# Designing a Minibinder against a Burkholderia PqqD Family Protein

The target is a PqqD family protein from Burkholderia; the sequence shown may be one domain of it.

Target sequence: MKVKPIDNGLSCIIFNRDARTLHQLNTAAWFILEICNQRSPDEIEKLVHDTGLTLQAHEILDCLCALKKIGAISIAP

Starting design, a minibinder of 83 residues: SLSREEEVEEIVEVLARYFEEKNRELAEEGGGGENELVKRYMSVEEYKKIIRLLLEDEEWYELFKELAREVAEEIRRERRASQ

Predicted structure:
């Protein structure tokens, strides 16, 4: 997966070569993508809150679902 | 022989349509969700702008040049198989 920072590093464009998907992520989604590797959804929620991002739990879960749908992550149910 | 600018536009045309078709199917299935963290709907013109930006970077240019060639060959194979 390849990442291009845009907007002076506030957002990015991601390309997943295997899924052949190209999408734009805002700052929060990009952070979630960077931290989700080898972490459960519960661990991701804790880390997001601990680092000061003001996201509700459902917003984090919706983001993880969206990232899964575009092929950026693989999360077992 | 194509100039760099002409190669860029060929890559843009092939890939923007390809990505838009994939994105359109996802957007239609997903409905009007309120998750704004990941941009779900992108038009062909939005994809063209993004791809042009990416192609200014040599690593992205070489990657997408190869991808565009692969996509174009896949389209040609699908047309032959349907005959």
């Amino acid at each position: 997966m390849k990442v291009k920072p845009i907007d002076n590093g506030l957002s990015c464009i991601i390309f997943n070569r295997d899924a052949r998907t190209l999408h734009q992520l805002n700052t929060a989604a990009w952070f979630i993508l960077e931290i989700c590797n080898q972490r459960s959804p519960d661990e991701i929620e804790k880390l997001v809150h601990d680092t000061g991002l003001t996201l509700q739990a459902h917003e984090i879960l919706d983001c993880l679902c969206a990232l899964k749908k575009i092929g950026a992550i693989s999360i077992a149910p | 022989s194509l100039s760099r600018e002409e190669e860029v536009e060929e890559i843009v045309e092939v890939l923007a349509r390809y990505f838009e078709e994939k994105n359109r199917e996802l957007a239609e299935e997903g409905g009007g969700g309120e998750n704004e963290l990941v941009k779900r709907y992108m038009s062909v013109e939005e994809y063209k702008k993004i791809i042009r930006l990416l192609l200014e970077d040599e690593e992205w240019y070489e990657l997408f040049k190869e991808l565009a060639r692969e996509v174009a060959e896949e389209i040609r194979r699908e047309r032959r198989a349907s005959q």

Structures and outcomes alike were computed: no effect described here has been tested at the bench, and each is a model's prediction.

**Design 1.** The substitution was L26V, on helix 1 of the binder. Its predicted effect was neutral, and the starting design remained the working design. L26 had only slight contact with the target's H23 and K69, and the shorter V26 had no lasting contact with the target at all. The leucine was probably contributing little here, so trimming it cost little.

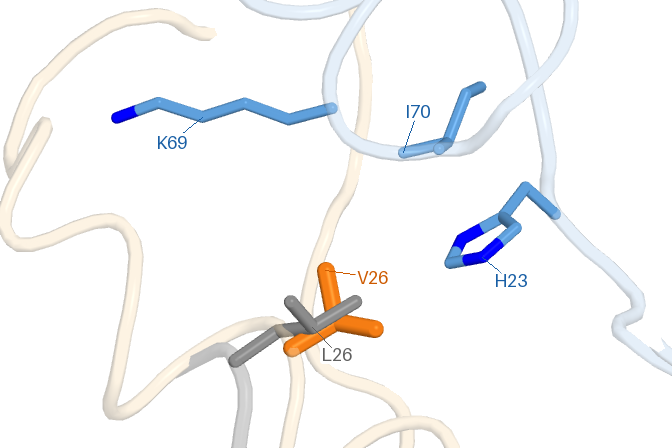
Close-up of L26V, with the old side chain in gray, the new one in orange and the target's H23, K69 and I70 in blue. Here and below, any dashes link polar atoms that lie close in one sampled model; some don't hold up in repeat predictions, and the text doesn't count them.

**Design 2.** R40M changed a loop residue of the binder that sits beside the target's helix residues K69 and I70. The predicted effect was positive, and M40 was carried forward into the working design. R40 had placed its positive charge close to that of K69, whereas M40 lay against I70. Nearby, the binder's N23 came into contact with H23 of the target, and the backbone of K39 formed a hydrogen bond to H23. The likely reason for the gain is that an apolar side chain replaced one that was repelled by K69.

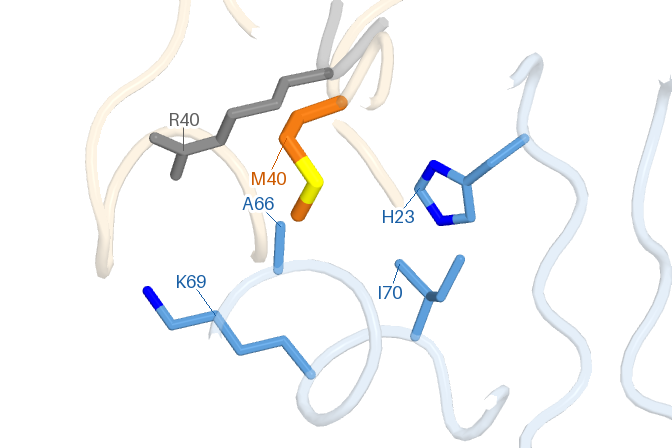
Close-up of R40M beside the target's H23, A66, K69 and I70.

**Design 3.** I50V shortened an apolar side chain on helix 2 of the binder, where it meets the target's strand residue I13. No real change was predicted, and the working design was kept. V50 still touched I13, as I50 had. Elsewhere, the backbone of E36 gained a hydrogen bond to N26 and M40 reached A66, while M42 lost its contact with H23. Since valine is also apolar, it could plausibly do the same job against I13.

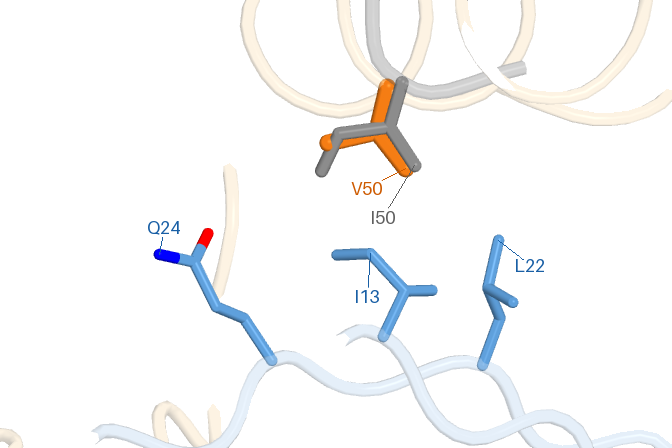
Close-up of I50V with the target's I13, L22 and Q24.

**Design 4.** On helix 3 of the binder, F64R replaced an aromatic residue that faced the target's F15 and L22. The predicted effect was strongly negative, so F64 was retained. R64 kept no lasting contact with the target. Two neighbors suffered as well: the side chain of K22 lost its hydrogen bond to the backbone of A19, and L67 lost its contact with R20. A charged side chain is probably a poor substitute for an aromatic ring next to the apolar F15 and L22.

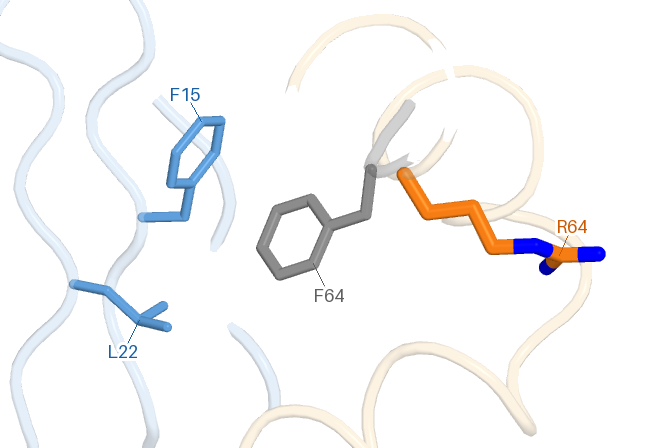
Close-up of F64R with the target's F15 and L22.

**Design 5.** Four substitutions were made together, Y18W/E29D/M42L/W60Y, on helix 1, in two loop positions and on helix 3. The predicted effect was negative, and none was carried forward. W18 still touched the target's R20, as Y18 had. D29 lost the faint contact that E29 had with K69, and L42 exchanged M42's contact with H23 for a slight one with Q24. W60 had covered K2, V3, K4 and F15, but Y60 reached only K2 and F15. In addition, N23 lost its hydrogen bond to the backbone of L22 and its contact with H23, and L63 lost F15. Tyrosine's smaller ring may explain the reduced coverage at position 60, but the four effects cannot be separated.

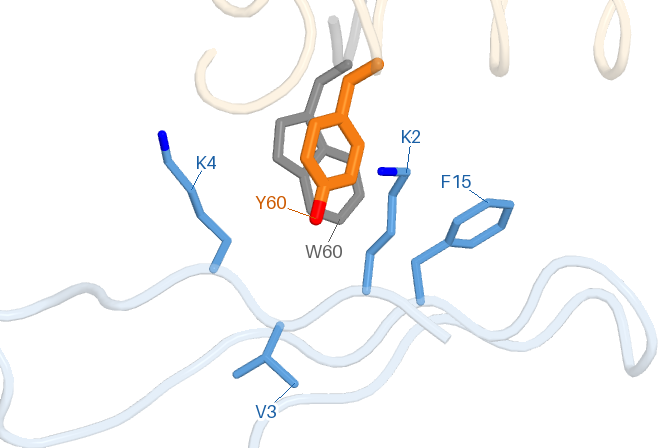
Close-up of W60Y with the target's K2, V3, K4 and F15.

**Design 6.** L26F/Y47H/F64V/L67R altered one residue on helix 1, one on helix 2 and two on helix 3. Together they had a strongly negative predicted effect, and the working design stood. Before the change, L26 lay lightly near T21, H23 and K69; Y47 touched L22 and its side chain formed a hydrogen bond to that residue's backbone; F64 met F15 and L22; and L67 met F15 and R20. The model could not place the altered binder dependably, so no new contacts can be described. One plausible factor is R67, which would bring a positive charge toward the target's R20, but the result belongs to the group.

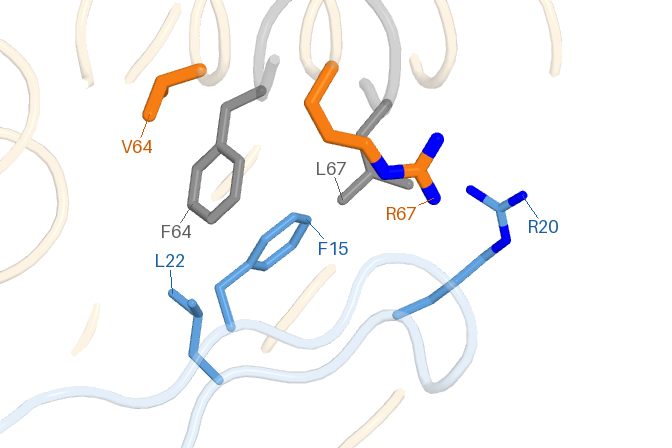
Close-up of L67R and F64V with the target's F15, R20 and L22.

**Design 7.** W60E, a single substitution on helix 3, put an acid where the tryptophan had covered the target's K2, V3, K4 and F15. A negative effect was predicted, and W60 stayed. E60 had only a light contact with K4 and formed no salt bridge, despite the two lysines nearby. I51 gained a contact with L22, but F64 lost its own contact with that residue, and the side chain of N23 lost its hydrogen bond to the L22 backbone. The loss of a broad aromatic surface probably outweighed any attraction between opposite charges.

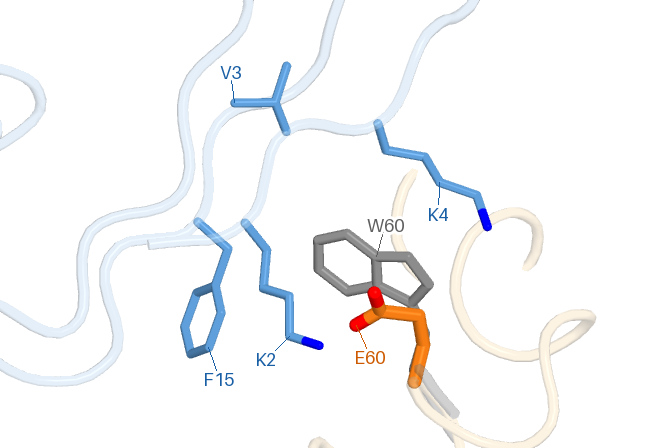
Close-up of W60E with the target's K2, V3, K4 and F15.

**Design 8.** F19K/M40K/Y47L/E59Y combined changes on helix 1, in the loop, on helix 2 and on helix 3. The predicted effect was strongly negative, and all four were dropped. In the working design, F19 touched F15, R20, T21 and L22; M40 lay against I70; Y47 met L22 and bonded to its backbone; and E59 formed a salt bridge with K2. The altered binder had no reliable predicted placement, which leaves its contacts unknown. Charge offers a likely partial reason, since K40 would restore a positive group near K69 and Y59 would remove the acid that paired with K2. No single substitution can be blamed.

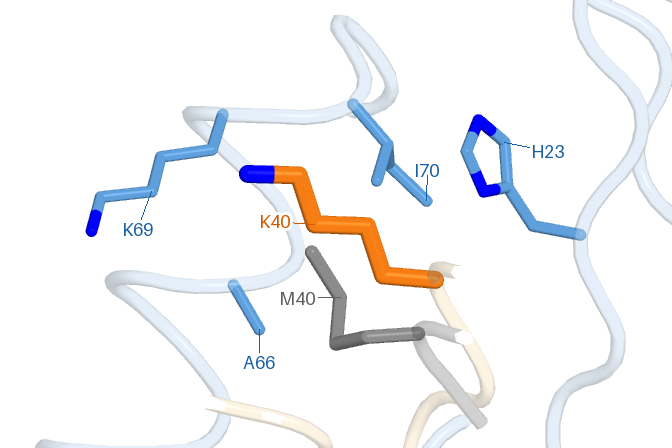
Close-up of M40K with the target's H23, A66, K69 and I70.

**Design 9.** Y18E placed an acid on helix 1 of the binder, opposite the target's strand residue R20. The predicted effect was positive, and E18 joined M40 in the working design. Y18 had merely touched R20; E18 kept that contact and added a salt bridge. Around it, N23 moved from H23 to T21, V38 reached I70 and V71 reached R20, while M42 lost H23 and K22 lost its hydrogen bond to the backbone of A19. The improvement most likely reflects the pairing of opposite charges at R20.

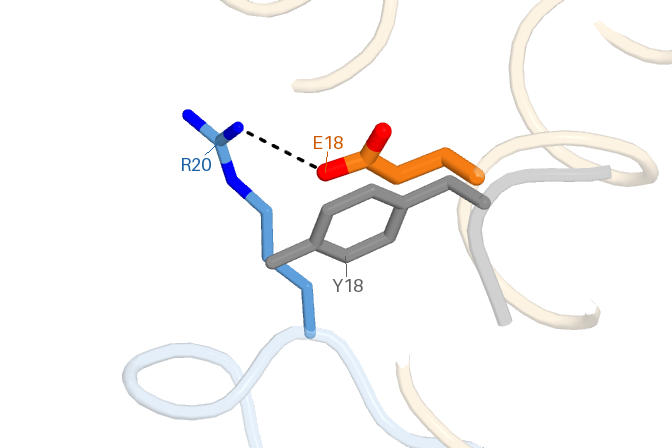
Close-up of Y18E with the target's R20.

**Design 10.** E18K/I50N/E59R/F64L changed helix 1, helix 2 and two positions on helix 3. The group was predicted to have a strongly negative effect, and the working design was left unchanged. K18 gave up the salt bridge with R20 and kept only a slight contact, and R59 lost both the salt bridge and the contact with K2. N50 still touched I13, and L64 still touched F15. F19 lost F15, R20 and L22, although N35 and M40 gained A66 and M42 gained L22. Reversing the charge opposite two basic target residues is a plausible cause, but the shares of the four substitutions remain unknown.

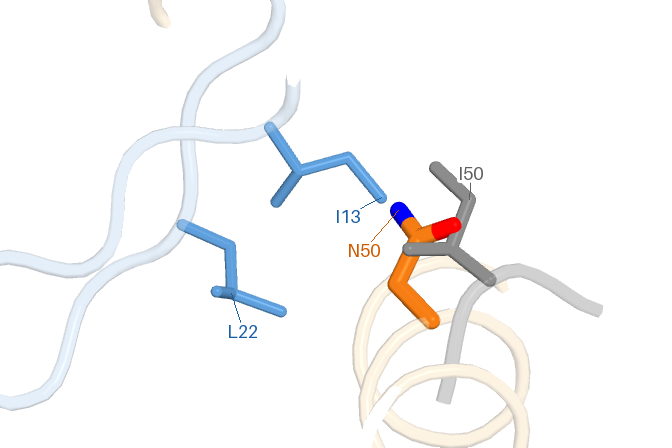
Close-up of I50N with the target's I13 and L22.

**Design 11.** E29A/L37G/Y41R/Y47F altered three loop positions and one on helix 2. The predicted effect was positive, and all four substitutions were carried forward together. The backbone of A29 formed a hydrogen bond to K69, as did that of the unchanged G32. G37 gave up L37's side-chain contacts with N26 and C63 but kept the backbone-to-backbone hydrogen bond with N26. R41, like Y41, had no lasting contact with the target, and F47 touched L22 just as Y47 had. N23 regained H23, while N35 lost a side-chain hydrogen bond to the backbone of D62 and K39 lost its contact with Q24. The new backbone bonds to K69 may have helped, but the benefit cannot be assigned to any one substitution.

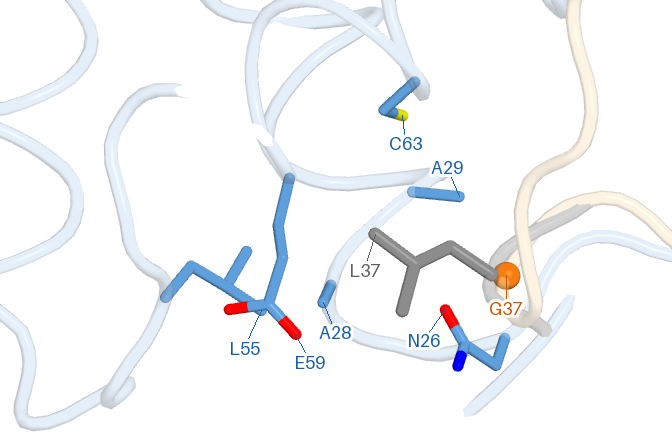
Close-up of L37G with the target's N26, A28, A29, L55, E59 and C63.

**Design 12.** E10F exchanged an acid for an aromatic residue on helix 1 of the binder. The predicted effect was neutral, and E10 was kept. Neither side chain had any lasting contact with the target, which probably explains why even so large a change in chemistry made no clear difference.

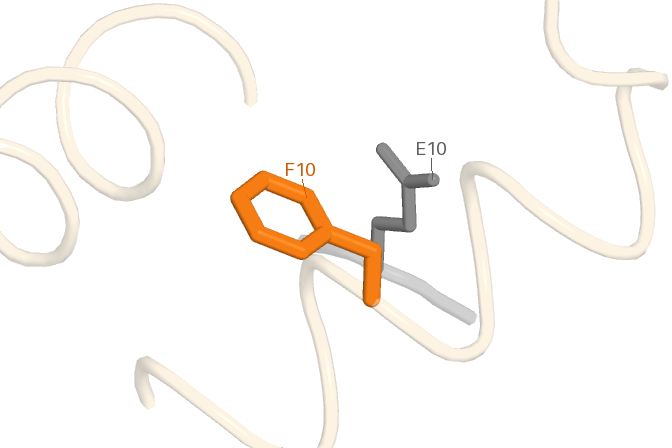
Close-up of E10F, with no target residue close enough to be drawn.

**Design 13.** V12T, also on helix 1, replaced an apolar side chain with a polar one of similar size. It was predicted to make no real difference, and V12 remained. The position was out of the target's reach before and after the substitution, so a direct effect on the interface was unlikely.

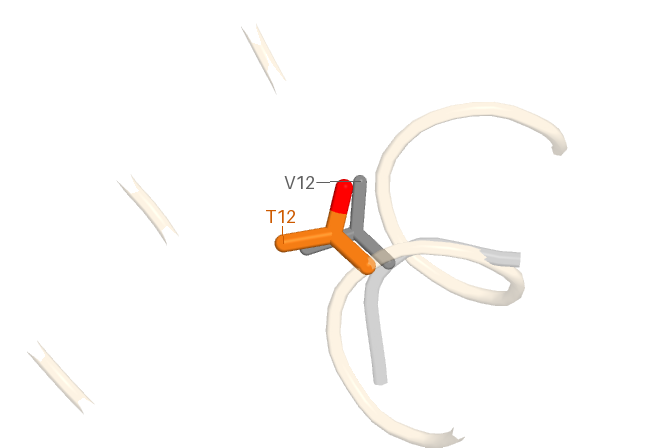
Close-up of V12T, with no target residue close enough to be drawn.

**Design 14.** D57E lengthened an acidic side chain in the loop of the binder that faces the target's strand residue K4. The outcome was predicted to be neutral, and D57 was kept. D57 had a salt bridge with K4; E57 preserved it and also lay against the lysine. W60 lost its contact with V3. Because both residues carry a negative charge, either could plausibly satisfy K4.

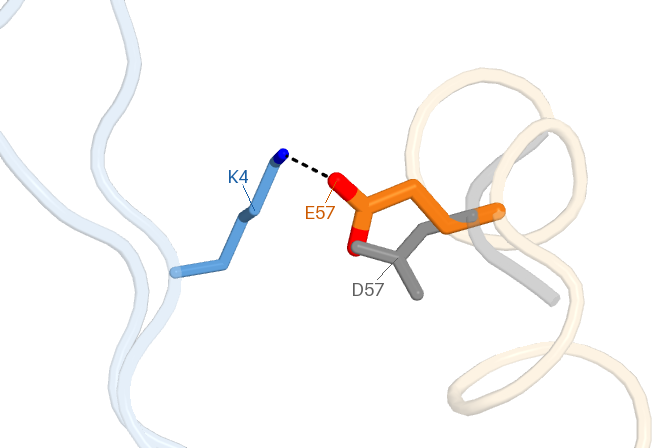
Close-up of D57E with the target's K4.

**Design 15.** N35G removed a side chain from the binder's loop, next to the target's helix residues D62 and C63. No clear change was predicted, and N35 stayed. The asparagine had touched both residues, whereas G35 made only faint contact with them and with A66. E36 shifted to touch L55 and E59, which brought its negative charge close to that of E59. The contacts made by N35 were apparently worth little on balance.

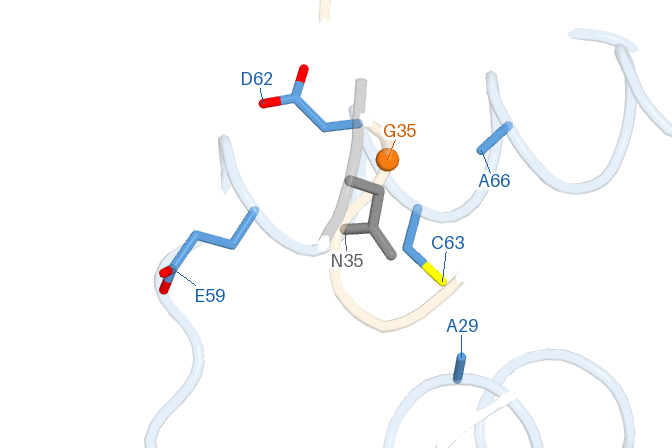
Close-up of N35G with the target's A29, E59, D62, C63 and A66.

**Design 16.** L63K, on helix 3, replaced a leucine that lay against the target's K2, F15 and R17. The predicted effect was strongly negative, and L63 was retained. The model gave no trustworthy placement for the altered binder, so the contacts of K63 cannot be read. Still, a positive charge is likely to be unwelcome beside K2 and R17, where the leucine had offered an apolar surface.

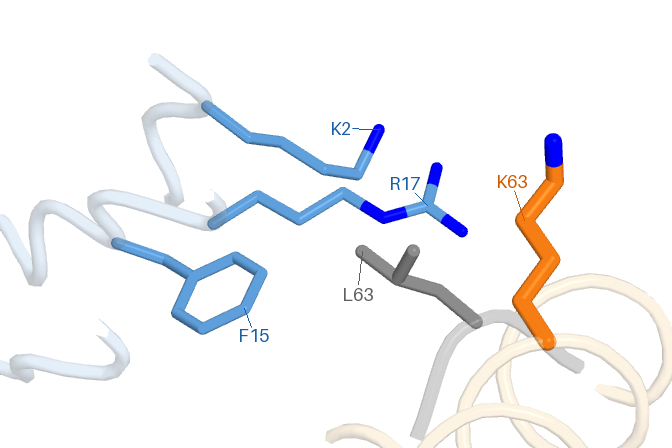
Close-up of L63K, with the variant laid onto the earlier design's pose, near the target's K2, F15 and R17.

**Design 17.** N23L/G33I/N35F/V71W enlarged or altered side chains on helix 1, at two loop positions and on helix 3. The combined predicted effect was strongly negative, and the working design was kept. I33 gained firm contact with D62 and C65; F35 extended to A29, L55, E59, D62 and C63; and W71 added F15 to the contact with R20. L23, however, lost everything N23 had provided: contacts with T21 and H23, and side-chain hydrogen bonds to H23 and to the backbone of L22. E18 also lost its contact with R20. An apolar leucine cannot replace the amide's hydrogen bonds, which may be part of the reason, though the group does not isolate it.

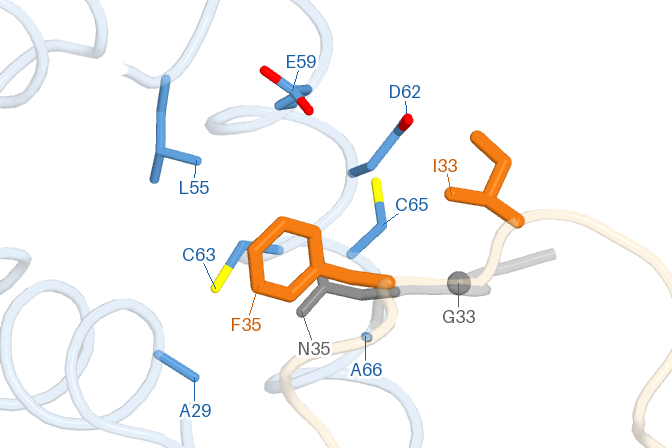
Close-up of N35F and G33I with the target's A29, L55, E59, D62, C63, C65 and A66.

**Design 18.** K22M/N23F/K39T/L67E affected two neighbors on helix 1, one loop residue and one on helix 3. The predicted effect was strongly negative, and nothing was carried forward. M22 still touched R20, and T39 kept its backbone bond with Q24 while adding one from its backbone to H23. E67 even gained salt bridges with R17 and R20. F23, by contrast, had no lasting contact in place of N23's contacts and hydrogen bonds, and L26 lost K69 and I70. The loss of N23's polar side chain is a plausible contributor, but the contacts do not settle which substitution mattered most.

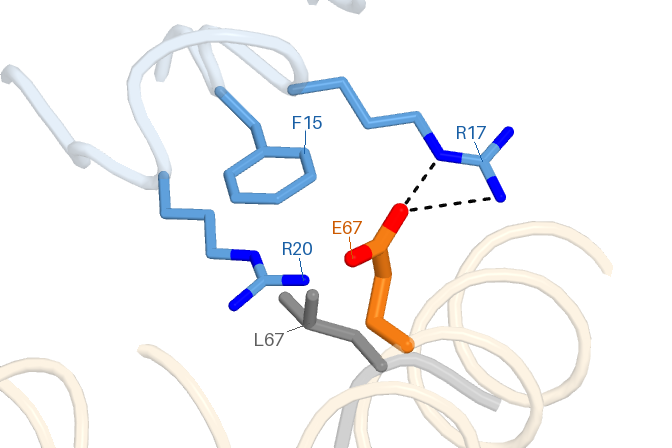
Close-up of L67E with the target's F15, R17 and R20.

**Design 19.** K22H/V38N/F64W/V71I spanned helix 1, the loop and two positions on helix 3. A strongly negative effect was predicted, and the working design was unchanged. H22 kept R20 and gained a side-chain hydrogen bond to the backbone of A19. W64 held F15 and added L22, and I71 still met R20. N38 kept only L25, losing V38's contacts with A66, L67 and I70. The polar amide was probably a poor match for that apolar patch, although its share of the result is unproven.

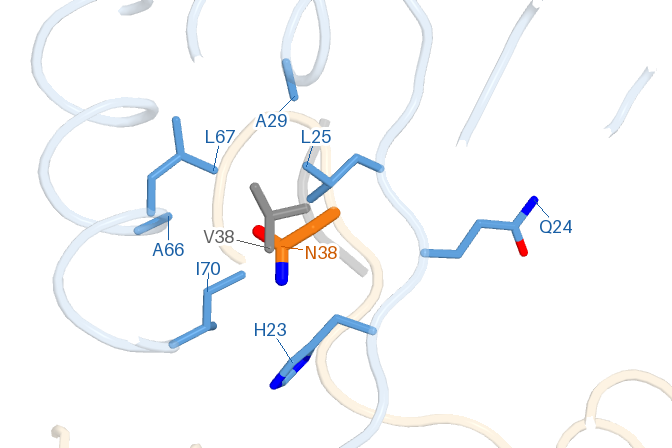
Close-up of V38N with the target's H23, Q24, L25, A29, A66, L67 and I70.

The best design overall was the one formed in Design 11, which carries Y18E, E29A, L37G, R40M, Y41R and Y47F. Compared with the starting design, its predicted effect was strongly positive.

Final design: SLSREEEVEEIVEVLAREFEEKNRELAEAGGGGENEGVKMRMSVEEFKKIIRLLLEDEEWYELFKELAREVAEEIRRERRASQ

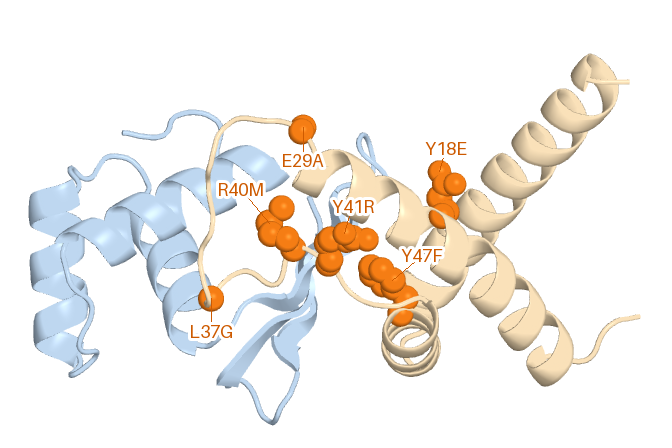
The whole final complex, with the target in pale blue, the binder in pale orange and the side chains that differ from the start as orange spheres.

## What this target wants from a binder

The predictions favor an apolar, largely aromatic face on helix 3, set against the target's F15 and its surroundings. W60 should stay broad and aromatic, F64 aromatic and L63 apolar: placing a charge at any of the three was unfavorable on its own. Whether another apolar residue could serve at position 64 is unclear, because valine, leucine and tryptophan were tried there only within unsuccessful groups.

Around this face, the target's basic residues favor acids. E18 suits R20, and either aspartate or glutamate suits K4 from position 57. E59 pairs with K2, and both of its replacements belonged to groups that fared badly. Near K69 and I70, position 40 favors an uncharged, apolar methionine over arginine, and V38 probably also needs to remain apolar. N23 appears to need its polar side chain, since leucine and phenylalanine both lost its hydrogen bonds, but neither was tested alone. Position 50 tolerates valine in place of isoleucine.

The loop contributes through its backbone, at A29, G32, G37 and K39, so its shape may matter as much as its side chains. Positions 10 and 12, which lie away from the target, tolerated change, as did L26V and N35G at the edge of the interface. Above all, the predictions advise against positive charge beside K2, R17, R20 or K69, and against giving up the apolar cover over F15 in exchange for a new charge.